Client: The surface this minibinder covers belongs to a bacterial GAF domain-containing protein and is mostly helical, with tryptophans and leucines bordered by charged side chains.

The target sequence is: MLPWLGDQLQCDRVFLYVRSPDTQRGRVPFCWVRRPEMPKIYDPDWKYEPADLPQRDPMFAAALKAQPSLFIEDVETANPRQVNRDFEQQNFSHRALIHGHLCIERKLWGVLQPCVFDHPRQWSQRDRHLIEQVVGWLAPLTREYVDCYAPQPEHC

The starting binder is: MRLPEDEIQLRLGVMFNKQFNAKDALLAEYESGSGMTLAEYERRSAELGEGFLAAVRAFLKAALS

Modelled complex:
């Protein structure tokens, strides 16, 4: 699925962050890059989200509030209330991205993140329609993945 | 037994591509003046959506169990 999105969007990297809204634990189980030298975002371990992450990452904060998916054409000129430029440069190295919000009943189960590294990108109406359909299809599937694979509380 | 991750991604890609193309084809048929009503278009679109998610859920349940 991720390589297919990369071809449809003609982007450089696609990764899928999955998380439990109940425990605030997540992992990056899936990442695709167009070329092997491009930086991957892949973390097979289930980790607790840092408590200050929403303060450092406004896009993640928007996702937690179940706001619509974000289409960022240029990290360097984006609204700083929406995008923390330094955070994005330090952690992801991307210039343009889509921040796809996998929400069910206002709970966030994951973030789908296609990106372009080297230049700004205008996201077309076709790109936006594709992503809106894909996040709608992925949201229930991602919840099912998390329910199946996330660690259970140890004392249960 | 779980399928390898790259096989899961490949098979999901085929399923997503088929679904996206099927929805585009249905819309094109509706817009071409085929005589399809809006109600029939919406019914067939919902059937495609329901069939797709059922198929993906069945695949993932088997592939990840």
């Amino acid at each position: 699925m991720l390589p297919w999105l990369g071809d449809q969007l003609q982007c450089d990297r696609v990764f899928l962050y999955v998380r439990s809204p109940d425990t605030q634990r997540g992992r990056v189980p899936f990442c695709w890059v167009r070329r092997p030298e491009m930086p991957k975002i892949y973390d097979p371990d289930w980790k607790y989200e840092p408590a200050d992450l929403p303060q450092r990452d406004p896009m993640f904060a928007a996702a937690l509030k179940a706001q619509p998916s974000l289409f960022i054409e240029d990290v360097e000129t984006a609204n700083p209330r929406q995008v923390n430029r330094d955070f994005e440069q330090q952690n992801f190295s991307h210039r343009a991205l889509i921040h796809g919000h996998l929400c069910i009943e206002r709970k966030l189960w994951g973030v789908l993140q296609p990106c372009v590294f080297d230049h700004p990108r205008q996201w077309s109406q076709r790109d936006r329609h594709l992503i809106e359909q894909v996040v709608g299809w992925l949201a229930p599937l991602t919840r099912e993945y998390v329910d199946c694979y996330a660690p259970q509380p140890e004392h249960c | 037994m779980r399928l390898p991750e790259d096989e899961i991604q490949l098979r999901l890609g085929v399923m997503f591509n088929k679904q996206f193309n099927a929805k585009d084809a249905l819309l094109a048929e509706y817009e071409s003046g085929s005589g399809m009503t809006l109600a029939e278009y919406e019914r067939r679109s919902a059937e495609l959506g329901e069939g797709f998610l059922a198929a993906v859920r069945a695949f993932l349940k088997a592939a990840l169990s």

How do they fit together?

Consultant: The binder's first helix meets target M1, W4 and W137, among others, while its second lies against target W137, L141 and E144. All structures and outcomes here are computed rather than measured, so any statement about binding is a prediction from a modeled interface.

Client: What does G49D do in the binder's second helix?

Consultant: It outperforms the start by a wide margin in silico and becomes the working design. Glycine has no stable partner, whereas aspartate hydrogen-bonds to target W137. Pairing a carboxylate with the indole NH plausibly explains the gain, even though binder F16 loses contact with target V134.

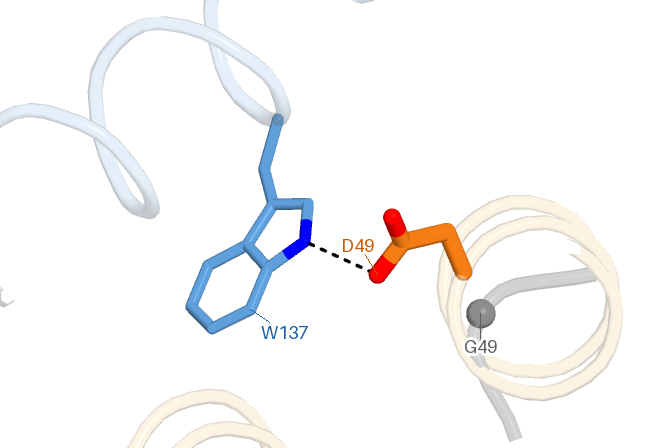
G49D beside target W137, with the old residue in gray, the new one in orange and the target in blue. These views use one predicted model apiece and draw its polar contacts as dashes; the text counts only contacts that most of the models share.

Client: And K23N/D49M, one substitution in each helix?

Consultant: That variant badly underperforms the working design. Binder position 23 only grazes target Q133 and W137 either way. Methionine rests against W137 without aspartate's hydrogen bond, and binder L53 loses its contact with that ring. The missing bond is a likely cause, though neither substitution is isolated.

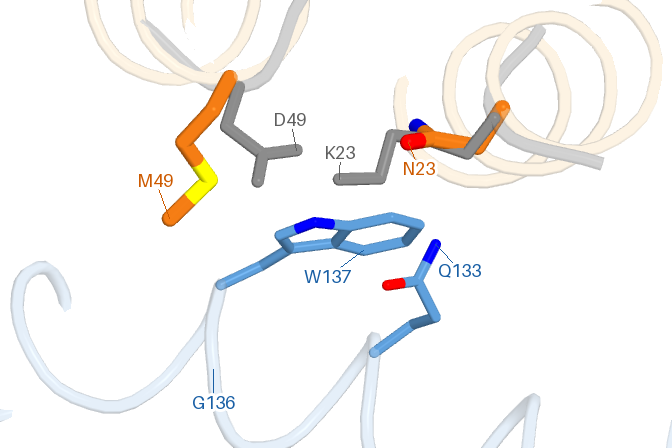
K23N/D49M with target Q133, G136 and W137.

Client: How does G13V/V56Y fare?

Consultant: It underperforms heavily in silico. Binder G13 lies just within reach of target M1 and W4, and V56 sits against target L141. With both enlarged, the binder has no reliable predicted placement. Crowding at either site could be responsible.

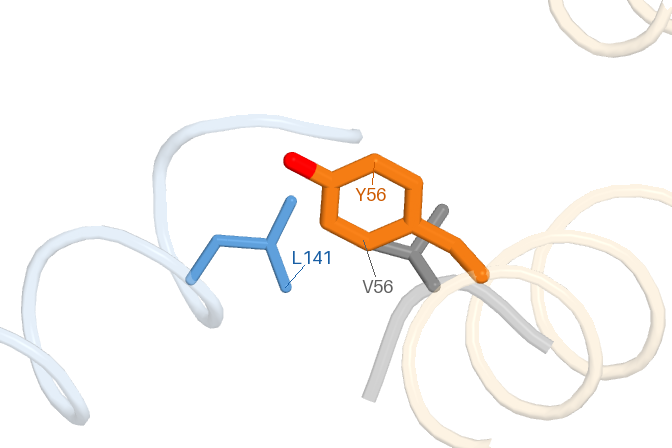
V56Y near target L141.

Client: What about V56R alone?

Consultant: This also underperforms by a large margin, leaving the binding geometry uncertain. A compact hydrophobic neighbor for target L141 becomes long and charged, which probably suits a leucine surface poorly. V56 stays.

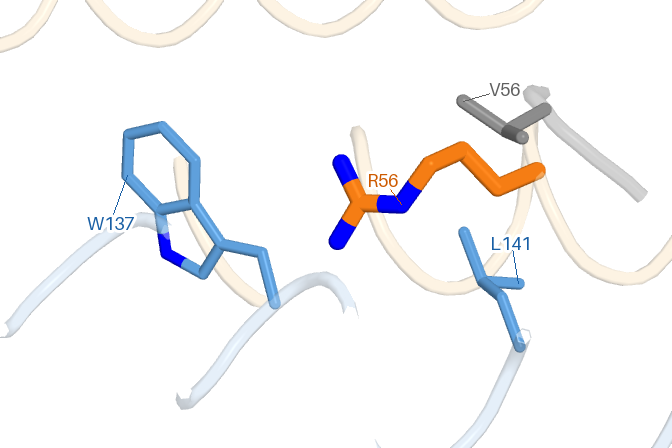
V56R with target W137 and L141.

Client: What happens with L12F in the first helix?

Consultant: The working design far outperforms it. Leucine nestles against target M1, but phenylalanine yields no trustworthy arrangement of the complex. Both are hydrophobic, so the ring's size or rigidity may be the problem.

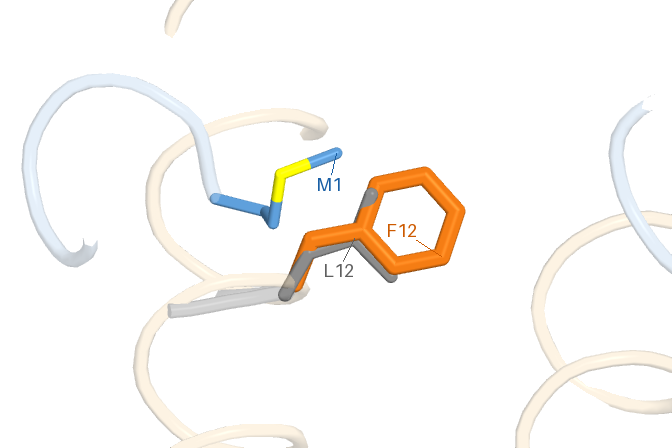
L12F beside target M1.

Client: And Q19Y, further along that helix?

Consultant: It underperforms sharply in silico. Glutamine lies against target W137, a reminder that polar side chains can supply packing too. Tyrosine may be too bulky there, but the modeled complex is too uncertain to tell.

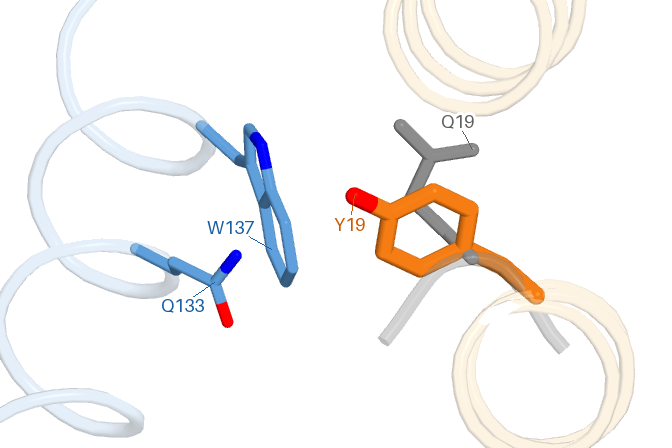
Q19Y with target Q133 and W137.

Client: What comes of R43E/A62K in the second helix?

Consultant: It performs about level with the working design and is not kept. Neither position engages the target consistently, before or after, which may be why the charge changes are tolerated. Binder F20 picks up contact with target Q133, to no evident benefit.

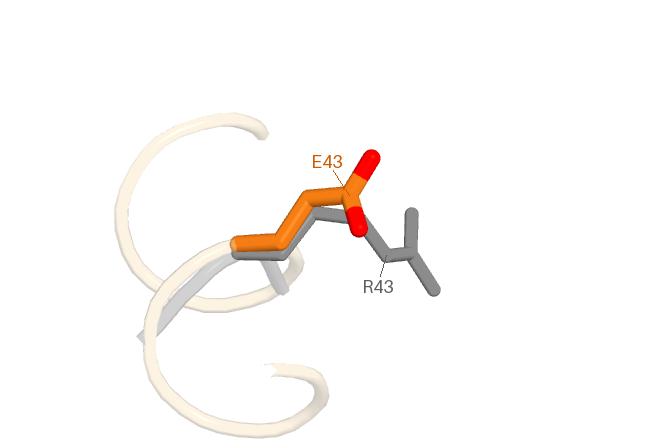
R43E, with no target residue close enough to draw.

Client: How about F52I?

Consultant: It greatly underperforms in silico. Both side chains touch target W137, so the contacts alone don't explain the drop. Perhaps a flat aromatic ring fits the indole better than branched isoleucine does.

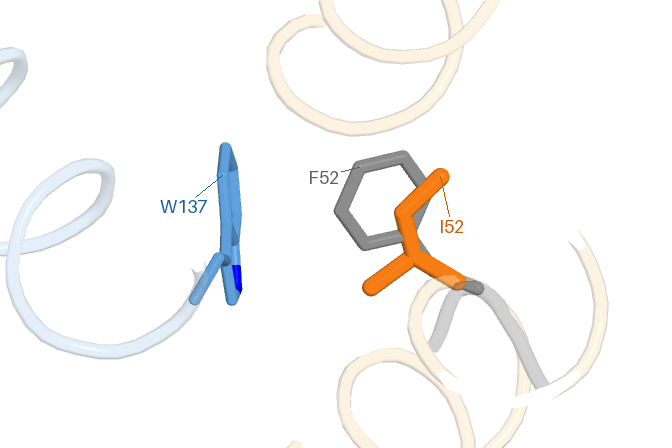
F52I beside target W137.

Client: What is the result for Q19S/D49F?

Consultant: The pair underperforms severely, with no dependable placement on the target. Both original residues engage target W137, Q19 by packing and D49 by a hydrogen bond. Serine has less reach and phenylalanine's side chain cannot make that bond, so either could contribute.

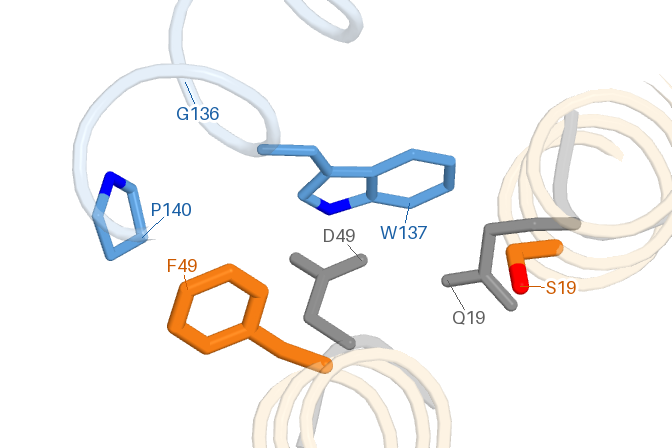
Q19S/D49F with target G136, W137 and P140.

Client: And F20Q/L53W?

Consultant: This variant underperforms by a long way. Binder F20 fills a patch formed by target W4, R126, H129, L130 and W137, while L53 bridges target W137 and L141. The new contacts cannot be predicted with confidence. Glutamine may give up too much nonpolar surface, or tryptophan may overfill leucine's place.

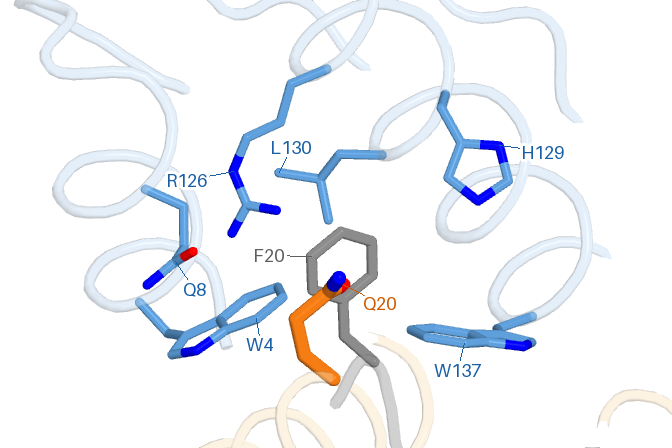
F20Q among target W4, Q8, R126, H129, L130 and W137.

Client: Where does F16L/L53I land?

Consultant: It substantially underperforms in silico. Binder position 16 keeps target M1, W4 and W137 but loses L138, and position 53 keeps W137 but loses L141. Added packing between binder D49 and W137 does not compensate. Reach and shape seem to matter even in conservative swaps, though the blame cannot be divided.

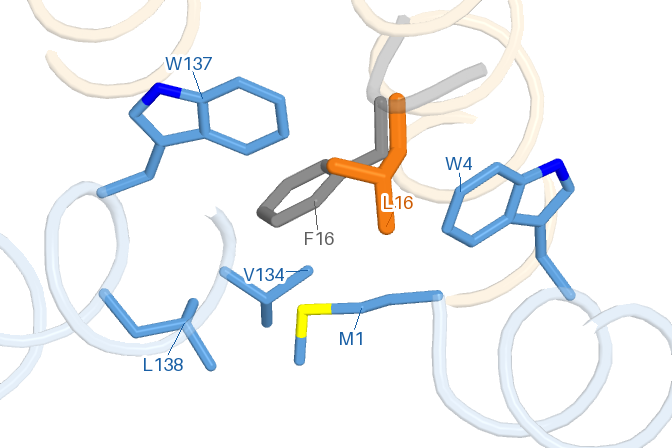
F16L among target M1, W4, V134, W137 and L138.

Client: What does Q9I do, early in the first helix?

Consultant: It underperforms drastically, and the binder's placement becomes unclear. Q9 hydrogen-bonds to the backbone of target M1 and L2. Isoleucine could in principle keep the backbone-to-backbone bond with M1, but it lacks the side-chain amide that probably helps secure the target's N-terminus.

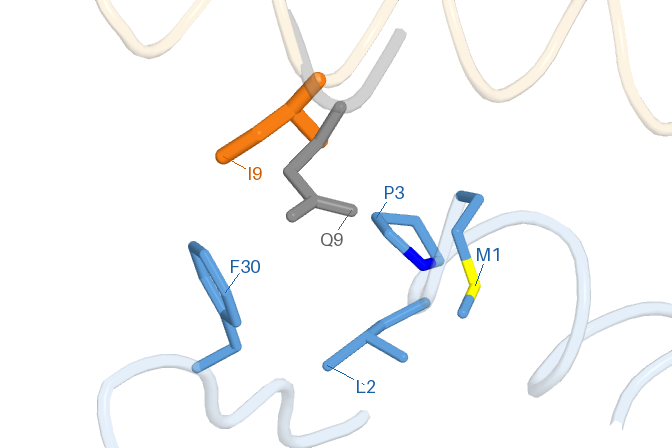
Q9I with target M1, L2, P3 and F30.

Client: How does F20W/D24N compare?

Consultant: It outperforms the working design in silico and takes its place. Binder W20 retains target W4, R126, H129 and L130 and trades W137 for Q133. Position 24 gives up a salt bridge with target R126 and only brushes H129, while binder K23 gains a hydrogen bond to Q133. The larger ring may fill this patch better, but the credit belongs to the pair.

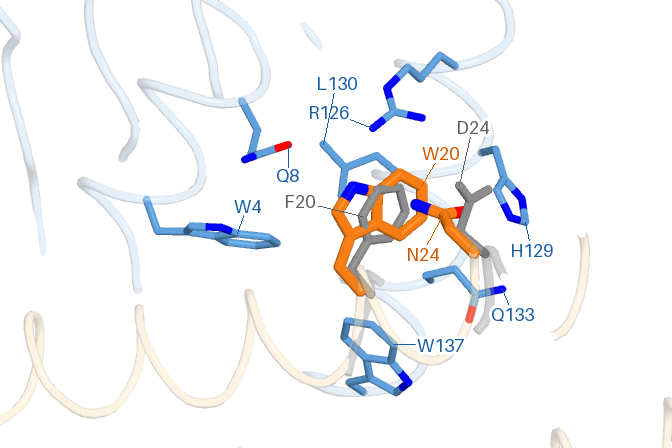
F20W/D24N with target W4, R126, H129, L130 and Q133.

Client: What about L53Y/R57V in the second helix?

Consultant: It falls far short of the new working design. Binder Y53 leaves target W137, lies against P140 and L141, and hydrogen-bonds to E144. Valine cannot keep R57's salt bridge to E144 and scarcely reaches the target. Binder W20 also trades target R126 for W137, and K23 loses its bond to target Q133. The new contacts apparently cannot repay those losses.

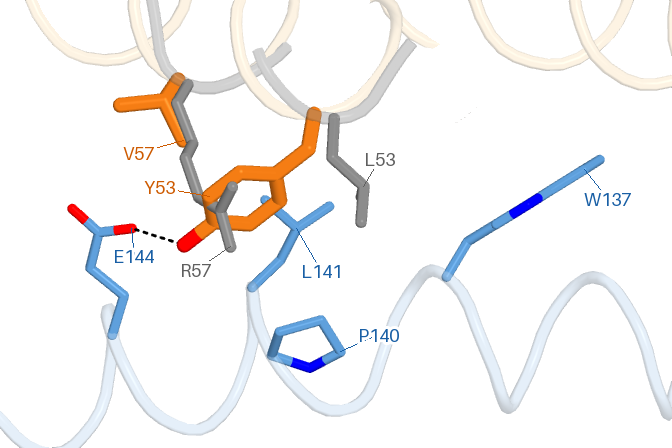
L53Y/R57V with target W137, P140, L141 and E144.

Client: And S65Q at the binder's C-terminus?

Consultant: The predicted performance is essentially unchanged, so serine stays. Neither side chain makes lasting contact with the target from this loop position.

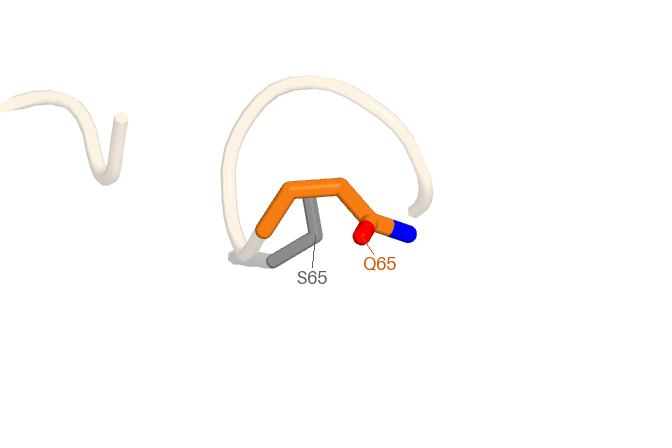
S65Q, with no target residue near enough to show.

Client: How does A39E/L64R do?

Consultant: It outperforms the working design in silico, and both substitutions carry forward. Binder position 39 has no regular target partner either way. L64 skims target Y149, while R64 lightly touches F30, Y145 and Y149. Arginine can interact favorably with aromatic rings, but such faint contacts don't establish the cause.

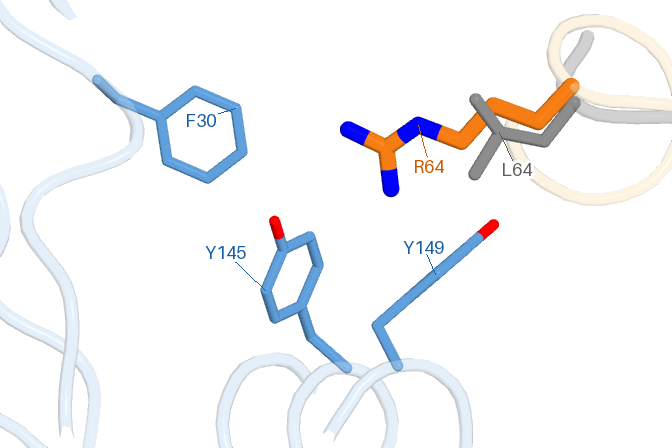
L64R near target F30, Y145 and Y149.

Client: What follows from E5M in the first helix?

Consultant: It underperforms the updated working design. Glutamate and methionine both lean on target F30, so the contacts offer no clear reason. An aromatic neighbor does not guarantee that a greasier side chain will help.

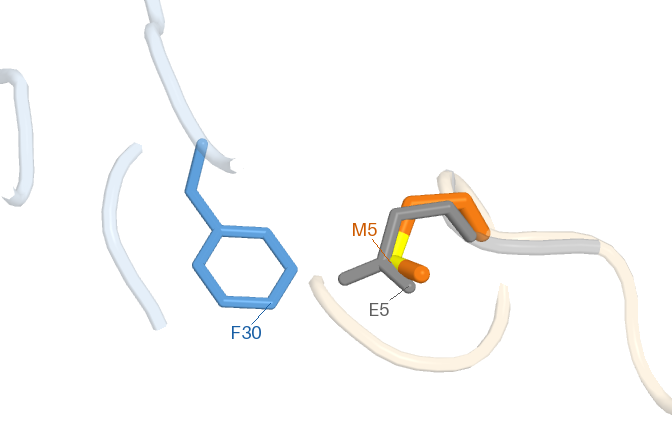
E5M beside target F30.

Client: And W20R/K23I?

Consultant: That variant underperforms in silico. Binder R20 keeps target W4 and L130, adds W137 and hydrogen-bonds to Q8 and Q133, but loses R126 and H129. Binder I23 rests on W137 in place of lysine's bond to Q133, which binder N24 now bonds to. Meanwhile F16 loses target L138, and L53 loses target W137. The added polar contacts seem not to offset the disturbed packing.

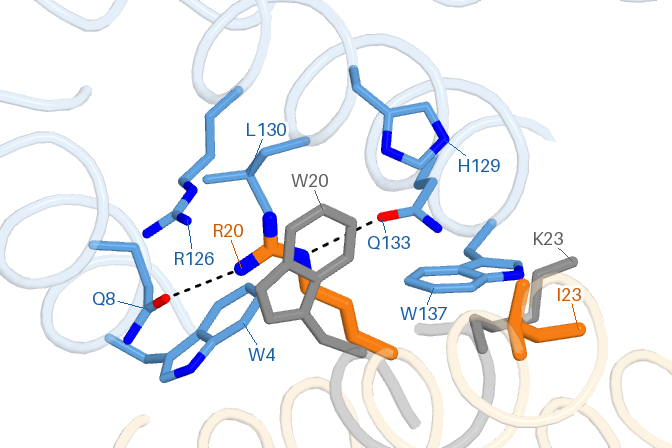
W20R/K23I with target W4, Q8, L130, Q133 and W137.

Client: Which design is best overall?

Consultant: The one carrying F20W/D24N/A39E/G49D/L64R, which far outperforms the start in silico and has a confidently predicted interface.

Its sequence is: MRLPEDEIQLRLGVMFNKQWNAKNALLAEYESGSGMTLEEYERRSAELDEGFLAAVRAFLKAARS

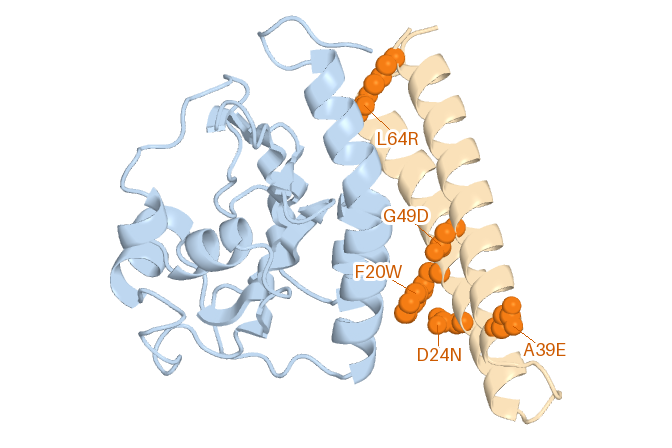
The whole final complex, with the target in pale blue, the binder in pale orange and side chains that differ from the start as orange spheres.

Client: So what does this target want from a binder?

Consultant: The predictions favor surrounding target W137 with closely fitted side chains: aromatics at binder positions 16 and 52, glutamine at 19, leucine at 53 and a hydrogen-bond acceptor, aspartate, at 49. They also favor leucine at 12 against target M1, compact valine at 56 against target L141, and a large aromatic at 20 by target W4 and L130, where tryptophan paired with N24 does best.

Around that core, the favored design keeps polar links from binder to target: Q9 to the N-terminal backbone, N17 to W4, K23 to Q133 and R57 to E144. It retains E5 and carries E39 with R64, although that pair's benefit is unexplained. The predictions argue against adding bulk at 12, 19 or 56, replacing the core aromatics, or exchanging polar anchors for hydrophobic side chains.